# Side-chain preferences of a minibinder against phospholipase A2

A tryptophan sits in a loop beside a helical surface rich in alanine and glycine, and together they form part of the site studied here. The target is phospholipase A2 from Alphaproteobacteria, possibly one domain of it, and the binder is a helical protein of 86 residues. All structures and binding outcomes below come from computation, not measurement.

Target sequence: MQRPIAMTARNLLILCLCAGSPAMAQDLTQMLEMPAHRALMAAQQAAPLTPFTTDGCSGGLSAGWTMVGDTFPDFAAAQGNLPPWEACCVIHDRAYHDAGGALTPEDSYAARQQADRALQSCVRDTGESHLADLAVRYDTTPEKVRSAYGTIADAMYLAVRFGGGPCSGLPWRWGYGYAHCTPFDSTAPARD

Starting binder: DDDDDDDESVALVVSTYPNAFQEAIENGDDGKAVEIIKEAFKEAKDNGENVVAAALLIFLMMMDDLTDEQRKEAAKLLIDLIKDSN

The two are predicted to dock like this:
């Protein structure tokens, strides 16, 4: 068993040695994800796309938002018991459902990255568009609203980059409108 | 500039818990998967990686197998984390 990774900058140095620039670091990330995109494209051929469904920001995150309302009643009441960025999640789910309509593994990777960046921007813009109003509602400053929404946007981006990959086994995975897949299909039959 | 931050964050998540978490998911051991994410959160928070810690809590809340009590706890931790970061 390897030691826990506690030094983020040191561990990322290994990736930097393989990529002396941001473009090379992206090439490594794409290479690691590519087997799953190939498997997804194969799954696309094996069965038709299911009808689109969405839970918005996932049912669990929406339920977590309701509990925020129990802690901050004025905030939740103003937002209608859904996260302020709920519409951002619905758009993201639509891209995830059909893998952005991609027909090649390379296009599939690019489409997921684009969808995840669009989610990040959409969440950040939600805070930015309403800074003064949200600052009054949260009893805080516009600067703290901007910072909080920026943190949420970045965190949501990371969460979907980590957990949303094709063939991840999660119900909200990239390409969830298609049959479940595994990157190498060496260990298990179809899980659905 | 933004690409560097994104690649660093993705590499951190990939490098921290790649095999144990995947193994737990593949084995259907949802309780172990939840515990791995909770440990990753604690480590990220202890290291001052607040965006990563927030991402892990968001990811945890998106898991189907979380109990209502665990989801409540994760939501409270997320609120506290955002308030402490501001």
């Amino acid at each position: 068993m390897q030691r826990p990774i506690a030094m983020t900058a040191r561990n990322l140095l290994i990736l930097c040695l393989c990529a002396g620039s941001p473009a090379m670091a992206q090439d490594l990330t794409q290479m690691l994800e590519m087997p799953a995109h190939r498997a997804l494209m194969a799954a696309q051929q094996a069965a038709p796309l299911t009808p689109f469904t969405t839970d918005g920001c996932s049912g669990g995150l929406s339920a977590g938002w309701t509990m925020v309302g129990d802690t901050f009643p004025d905030f939740a009441a103003a937002q209608g018991n859904l996260p302020p960025w709920e519409a951002c999640c619905v758009i993201h789910d639509r891209a995830y459902h059909d893998a952005g309509g991609a027909l090649t593994p390379e296009d599939s990777y690019a489409a997921r990255q684009q969808a995840d960046r669009a989610l990040q921007s959409c969440v950040r813009d939600t805070g930015e568009s309403h800074l003064a109003d949200l600052a009054v509602r949260y009893d805080t400053t516009p600067e703290k609203v901007r910072s909080a929404y920026g943190t949420i946007a970045d965190a949501m981006y990371l969460a979907v980059r980590f957990g949303g990959g094709p063939c991840s086994g999660l119900p909200w995975r990239w390409g969830y409108g298609y049959a479940h897949c595994t990157p190498f299909d060496s260990t298990a039959p179809a899980r659905d | 500039d933004d690409d560097d931050d994104d690649d660093e964050s993705v590499a951190l998540v990939v490098s921290t818990y790649p095999n144990a978490f995947q193994e737990a998911i593949e084995n259907g051991d949802d309780g172990k998967a939840v515990e791995i994410i909770k440990e990753a959160f604690k480590e990220a928070k202890d290291n001052g990686e607040n965006v990563v810690a927030a991402a892990l809590l968001i990811f945890l809340m998106m898991m189907d197998d979380l109990t209502d009590e665990q989801r409540k706890e994760a939501a409270k931790l997320l609120i506290d984390l955002i308030k402490d970061s501001n």

Each variant is built on the running best, initially the starting binder, and compared with it. All substitutions are in the binder.

## 1. Asp3 and Asp7

Changing Asp3 to Val and Asp7 to Gln, both in helix 1, leaves computed binding about level. Val3 trades a salt bridge with the target's Arg117 for packing against its Tyr157, while Gln7 only grazes the surface. New hydrophobic contact may offset the lost charge pair. Neither substitution is kept.

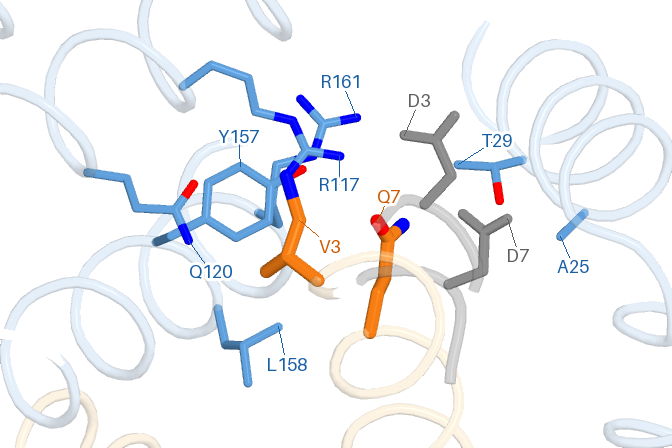
Asp3 to Val and Asp7 to Gln near target Arg117, Tyr157 and Arg161, with old side chains gray, new ones orange and target residues blue. Throughout, dashed lines are the polar contacts of just the one model drawn; the text follows the consensus of the predictions, so the two can differ.

## 2. Asp7, Glu8, Val52 and Lys72

Together, Asp7 to Gly, Glu8 to Val, Val52 to Ile and Lys72 to Phe are predicted to impair binding. In helix 4, Phe72 extends the lysine's contact with target Met67 to Val68, Thr71 and Phe72, and binder Val8 reaches target Leu17. The added packing does not explain the decline, though glycine may weaken helix 1. The variant is dropped.

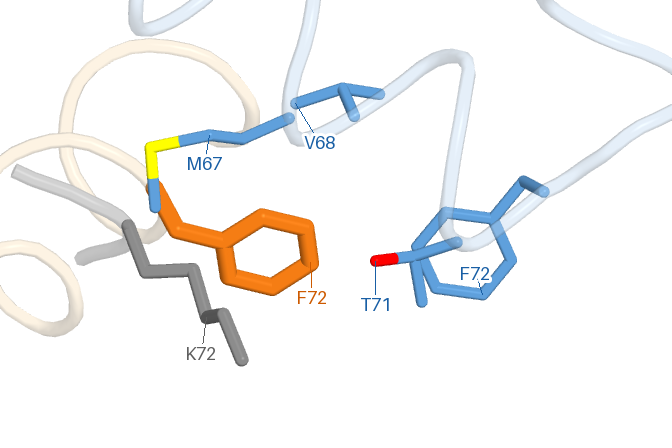
Lys72 to Phe beside target Met67, Val68, Thr71 and Phe72.

## 3. Glu8, Ile25, Met62 and Ile82

With Glu8 to Lys, Ile25 to Arg, Met62 to Ala and Ile82 to Ala, computed binding goes down sharply. Met62, in helix 3, had packed against target Ser58 and Trp172, with a backbone hydrogen bond to the latter, whereas alanine meets only Gly60. In helix 4, Ala82 loses hold of target Ala148 and Ile152. Shortening these hydrophobic side chains is the likely cost, and the running best stands.

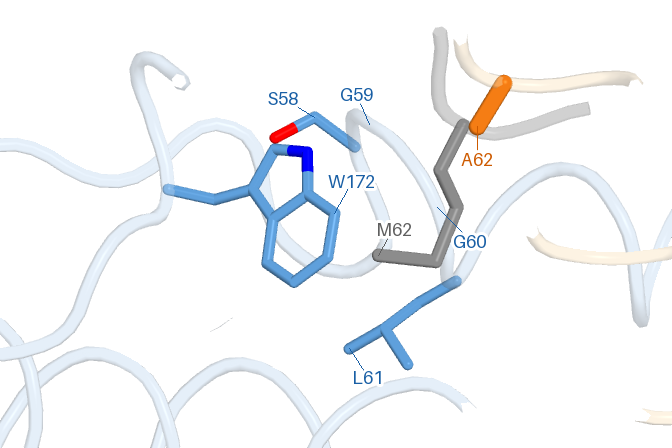
Met62 to Ala near target Ser58, Gly60 and Trp172.

## 4. Glu49 and Ala54

The pairing of Glu49 to Asn and Ala54 to Tyr is predicted to destabilize the complex severely, and no reliable binding arrangement emerges. Glu49 lies in a loop with no lasting target contact, but Ala54, in helix 3, brushes target Ala155. A tyrosine ring may simply not fit there. Both substitutions are discarded.

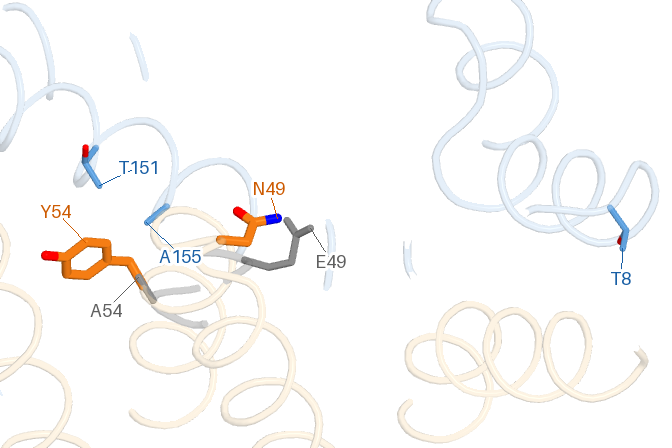
Ala54 to Tyr and Glu49 to Asn, with target Thr8, Thr151 and Ala155.

## 5. Ile25, Phe59, Arg71 and Ala75

Combining Ile25 to Ala, Phe59 to Tyr, Arg71 to Lys and Ala75 to Leu is expected to hurt greatly. In helix 3, Tyr59 keeps the contacts with target Gly163, Leu170 and Trp172 but loses Phe162, perhaps because its hydroxyl suits this nonpolar patch poorly. In helix 4, Lys71 gives up target Gly60 and Ala63, although Leu75 gains Met67. No single cause can be isolated, and none is retained.

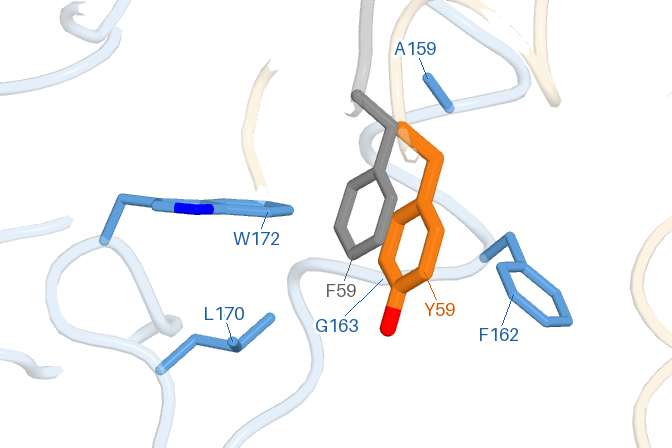
Phe59 to Tyr among target Phe162, Gly163, Leu170 and Trp172.

## 6. Ala55 and Ile58

Changing Ala55 to Arg and Ile58 to Thr is predicted to impair binding drastically, leaving the binder's placement uncertain. These helix 3 residues both packed on target Ala155 and Ala159, with Ala55 also on Leu158 and Ile58 on Leu61 and Met156. A bulky charge and a smaller polar group probably both suit this hydrophobic surface badly. The running best is unchanged.

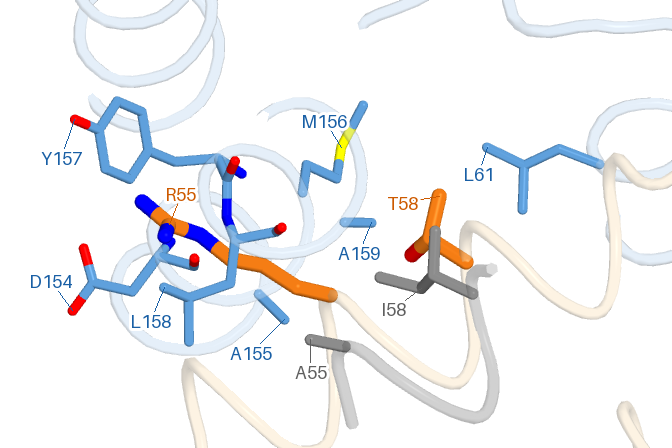
Ala55 to Arg and Ile58 to Thr, laid onto the earlier design's pose near target Leu61, Ala155, Leu158 and Ala159.

## 7. Glu49, Phe59, Met62 and Ala75

Under Glu49 to Asp, Phe59 to Ala, Met62 to Ile and Ala75 to Pro, computed binding goes down steeply, without a dependable model of the complex. Phe59 and Met62 both rested on target Trp172, so removing the ring and branching its neighbor could undo that packing. Proline may also break helix 4. The variant is set aside.

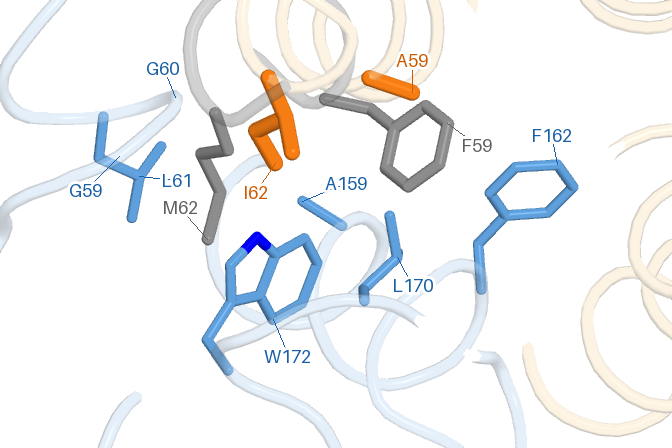
Phe59 to Ala and Met62 to Ile near target Phe162, Leu170 and Trp172.

## 8. Leu12, Phe21, Asn27 and Glu49

The substitutions Leu12 to Pro, Phe21 to Gln, Asn27 to Gln and Glu49 to Asn are predicted to destabilize the complex and are not kept. None of these positions holds a steady target contact before or after, so the effect may be indirect, perhaps through proline distorting helix 1. Because Asn49 permits a defined complex here, Tyr54 is the likelier problem in variant 4.

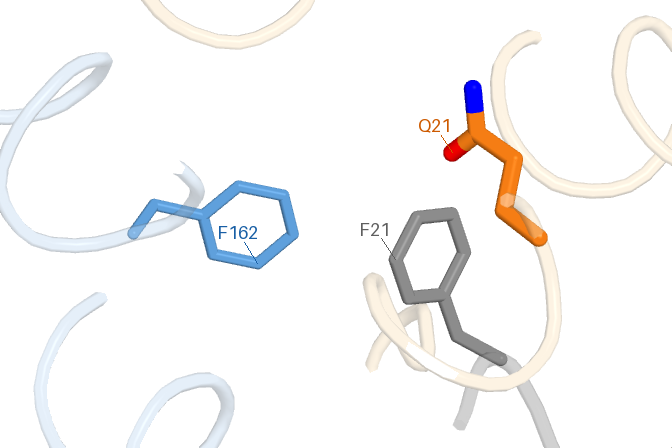
Phe21 to Gln, shown with target Phe162.

## 9. Asp3, Glu8, Ala55 and Lys72

Taken together, Asp3 to Glu, Glu8 to Arg, Ala55 to Pro and Lys72 to Trp are expected to hurt badly. The binder cannot be placed with confidence. Proline is a plausible culprit, since it would disrupt helix 3 just where Ala55 lay against target Ala155, Leu158 and Ala159. Nothing is carried forward.

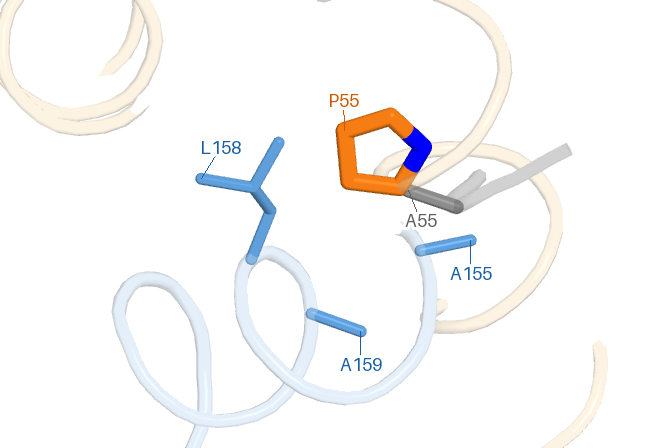
Ala55 to Pro beside target Ala155, Leu158 and Ala159.

## 10. Ser9 and Glu43

Ser9 to Ile with Glu43 to Trp is predicted to make little difference to binding. Position 9, in helix 1, still has no steady target contact. In helix 2, Glu43 only skimmed target Ala6, while tryptophan packs on Leu13 and Ile14. This extra hydrophobic contact brings no evident benefit, and the running best stays.

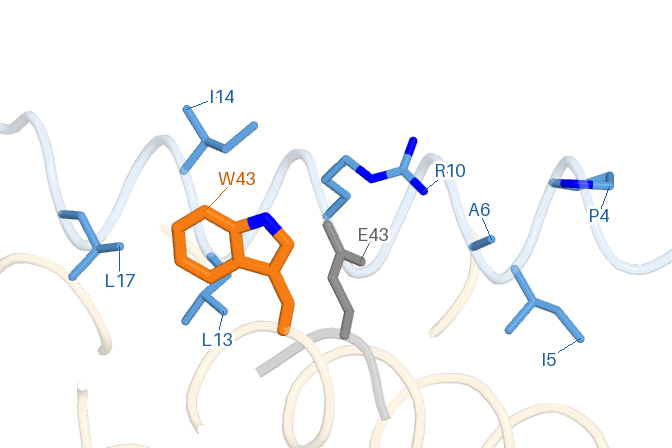
Glu43 to Trp near target Ala6, Leu13 and Ile14.

## 11. Glu43 and Ile58

Glu43 to Arg and Ile58 to Tyr are predicted to destabilize the complex profoundly, and no trustworthy arrangement is found. Glu43 was peripheral, whereas Ile58 lay among target Leu61, Ala155, Met156 and Ala159. Alongside variant 6, this suggests that position 58 needs a medium-sized, nonpolar side chain, though neither variant changes it alone. Both substitutions are dropped.

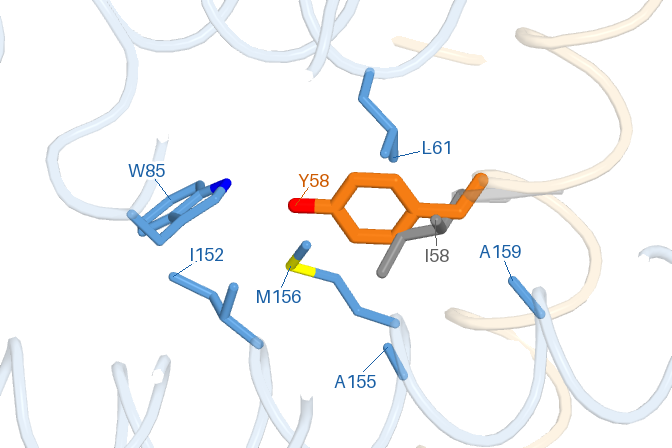
Ile58 to Tyr among target Leu61, Ala155, Met156 and Ala159.

## 12. Asp4, Val51, Asp64 and Lys83

With Asp4 to Glu, Val51 to Ile, Asp64 to Phe and Lys83 to Gln, computed binding goes down. In helix 3, Ile51 adds target Thr151 and Leu158 to the valine's contact with Asp154. However, Gln83 in helix 4 largely releases target Phe72, and the shifted binder loses its Met62 contact with target Ser58. The losses may outweigh the gains, and the variant is not adopted.

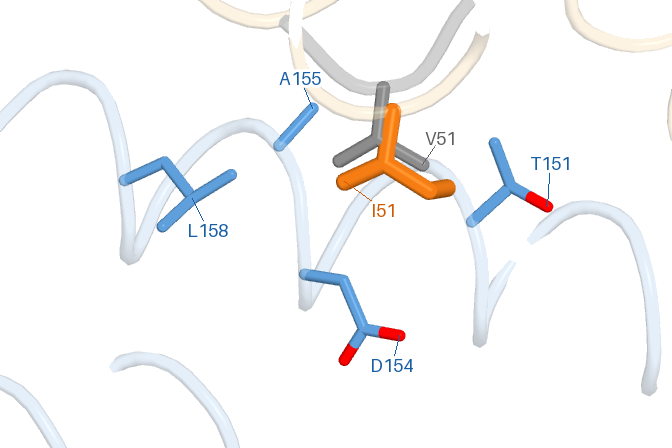
Val51 to Ile beside target Thr151, Asp154 and Leu158.

## 13. Pro18 and Phe59

Pro18 to Phe and Phe59 to Met are predicted to improve binding. In helix 1, Phe18 packs on target Phe162, where proline had no steady contact. Met59 exchanges the ring's broad contacts for target Ala159. Aromatic packing, a more regular helix 1 or methionine's flexibility could each contribute. This variant becomes the running best.

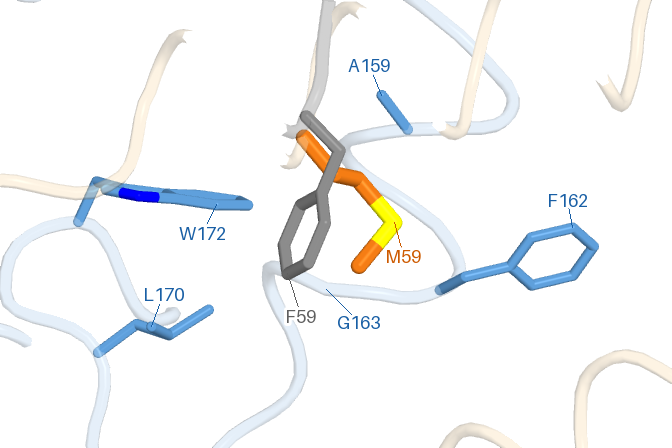
Phe59 to Met among target Ala159, Phe162, Leu170 and Trp172.

## 14. Phe18, Glu26, Lys72 and Asn86

After Phe18 to Leu, Glu26 to Asp, Lys72 to Met and Asn86 to Phe, computed binding is essentially unchanged. Leu18 still meets target Phe162 and Met72 still meets target Met67, suggesting that both positions tolerate aliphatic replacements. At the binder's C-terminus, Phe86 trades a hydrogen bond with target Ser147 for packing on Ala148. None is kept.

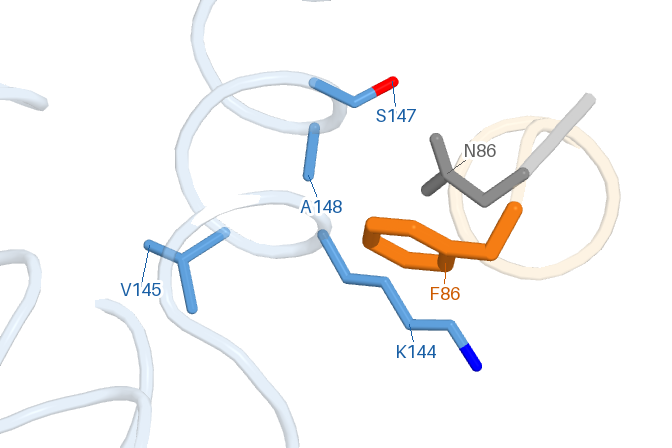
Asn86 to Phe near target Lys144, Ser147 and Ala148.

## 15. Asp7, Val14, Met61 and Ala75

The combination of Asp7 to Glu, Val14 to Gln, Met61 to Leu and Ala75 to Glu is predicted to stabilize the complex. Asp7 had no steady contact, but the longer glutamate forms a salt bridge with target Arg117 and hydrogen bonds to Gln113 and Tyr157. Gln14 leaves target Phe162 to hydrogen-bond with Glu33. Binder Leu61 and Glu75 lose packing as the pose moves, so the new polar contacts of helix 1 probably account for the gain. All four substitutions enter the running best.

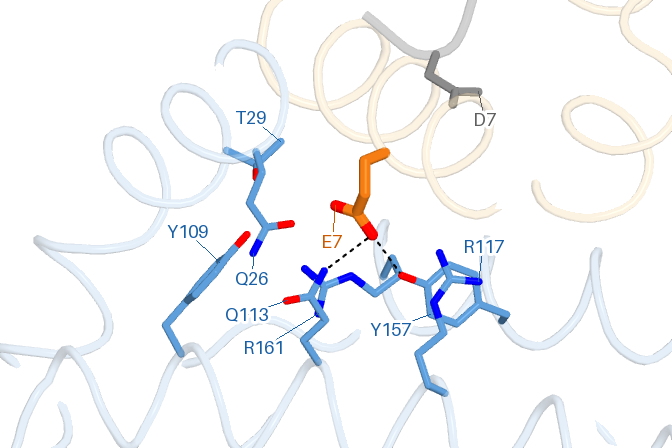
Asp7 to Glu, with the old binder laid onto the new pose, near target Gln113, Arg117 and Tyr157.

## 16. Ser15 and Asn50

Ser15 to Ile with Asn50 to Pro is expected to help. In helix 1, serine only brushed target Leu32, whereas isoleucine packs on target Ile14, a good hydrophobic match. Binder Gln22 also moves from target Ser168 to Pro183. Pro50 makes no steady contact but sits at the start of helix 3, where proline is often tolerated. Both are kept, although their contributions cannot be separated.

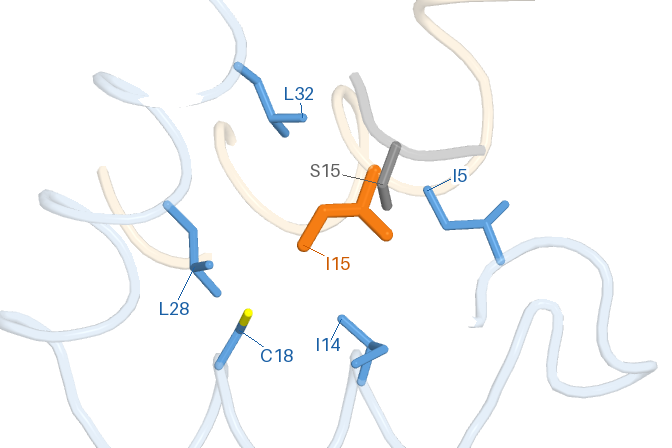
Ser15 to Ile near target Ile14, Cys18, Leu28 and Leu32.

## What the target asks of a binder

The best design is variant 16, which also carries the substitutions of variants 13 and 15. It is predicted to bind far better than the starting binder, with a confidently modelled interface.

Final binder: DDDDDDEESVALVQITYFNAFQEAIENGDDGKAVEIIKEAFKEAKDNGEPVVAAALLIMLLMMDDLTDEQRKEAEKLLIDLIKDSN

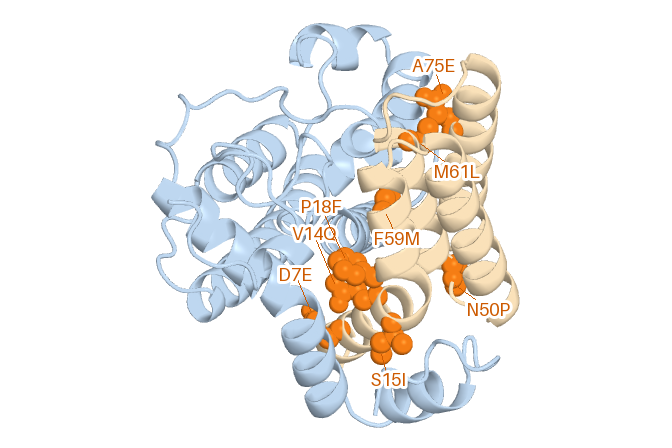
The final complex, with the target pale blue, the binder pale orange and side chains that differ from the start as orange spheres.

The predictions favor a hydrophobic helix 3 laid closely along the target from Ala155 to Gly163. That means small residues at binder positions 54 and 55, isoleucine at 58, and methionine at 59 and 62, reaching target Phe162 and Trp172 respectively. Binder Val13, Val52 and Leu56 also gather around Phe162, while Ile82 rests on target Ile152.

Around this core, the models favor acidic side chains at binder positions 3, 6 and 7 facing target Arg117, and a hydrophobic residue at 15. Binder Asn86 hydrogen-bonds to target Ser147 and Thr151, though it appears replaceable.

The predictions argue against bulk or charge at positions 54, 55 and 58, alanine at 59, 62 or 82, and proline in the middle of a helix. Extra peripheral packing does not reliably raise computed binding. Because every variant combines substitutions, these preferences remain inferences about individual positions.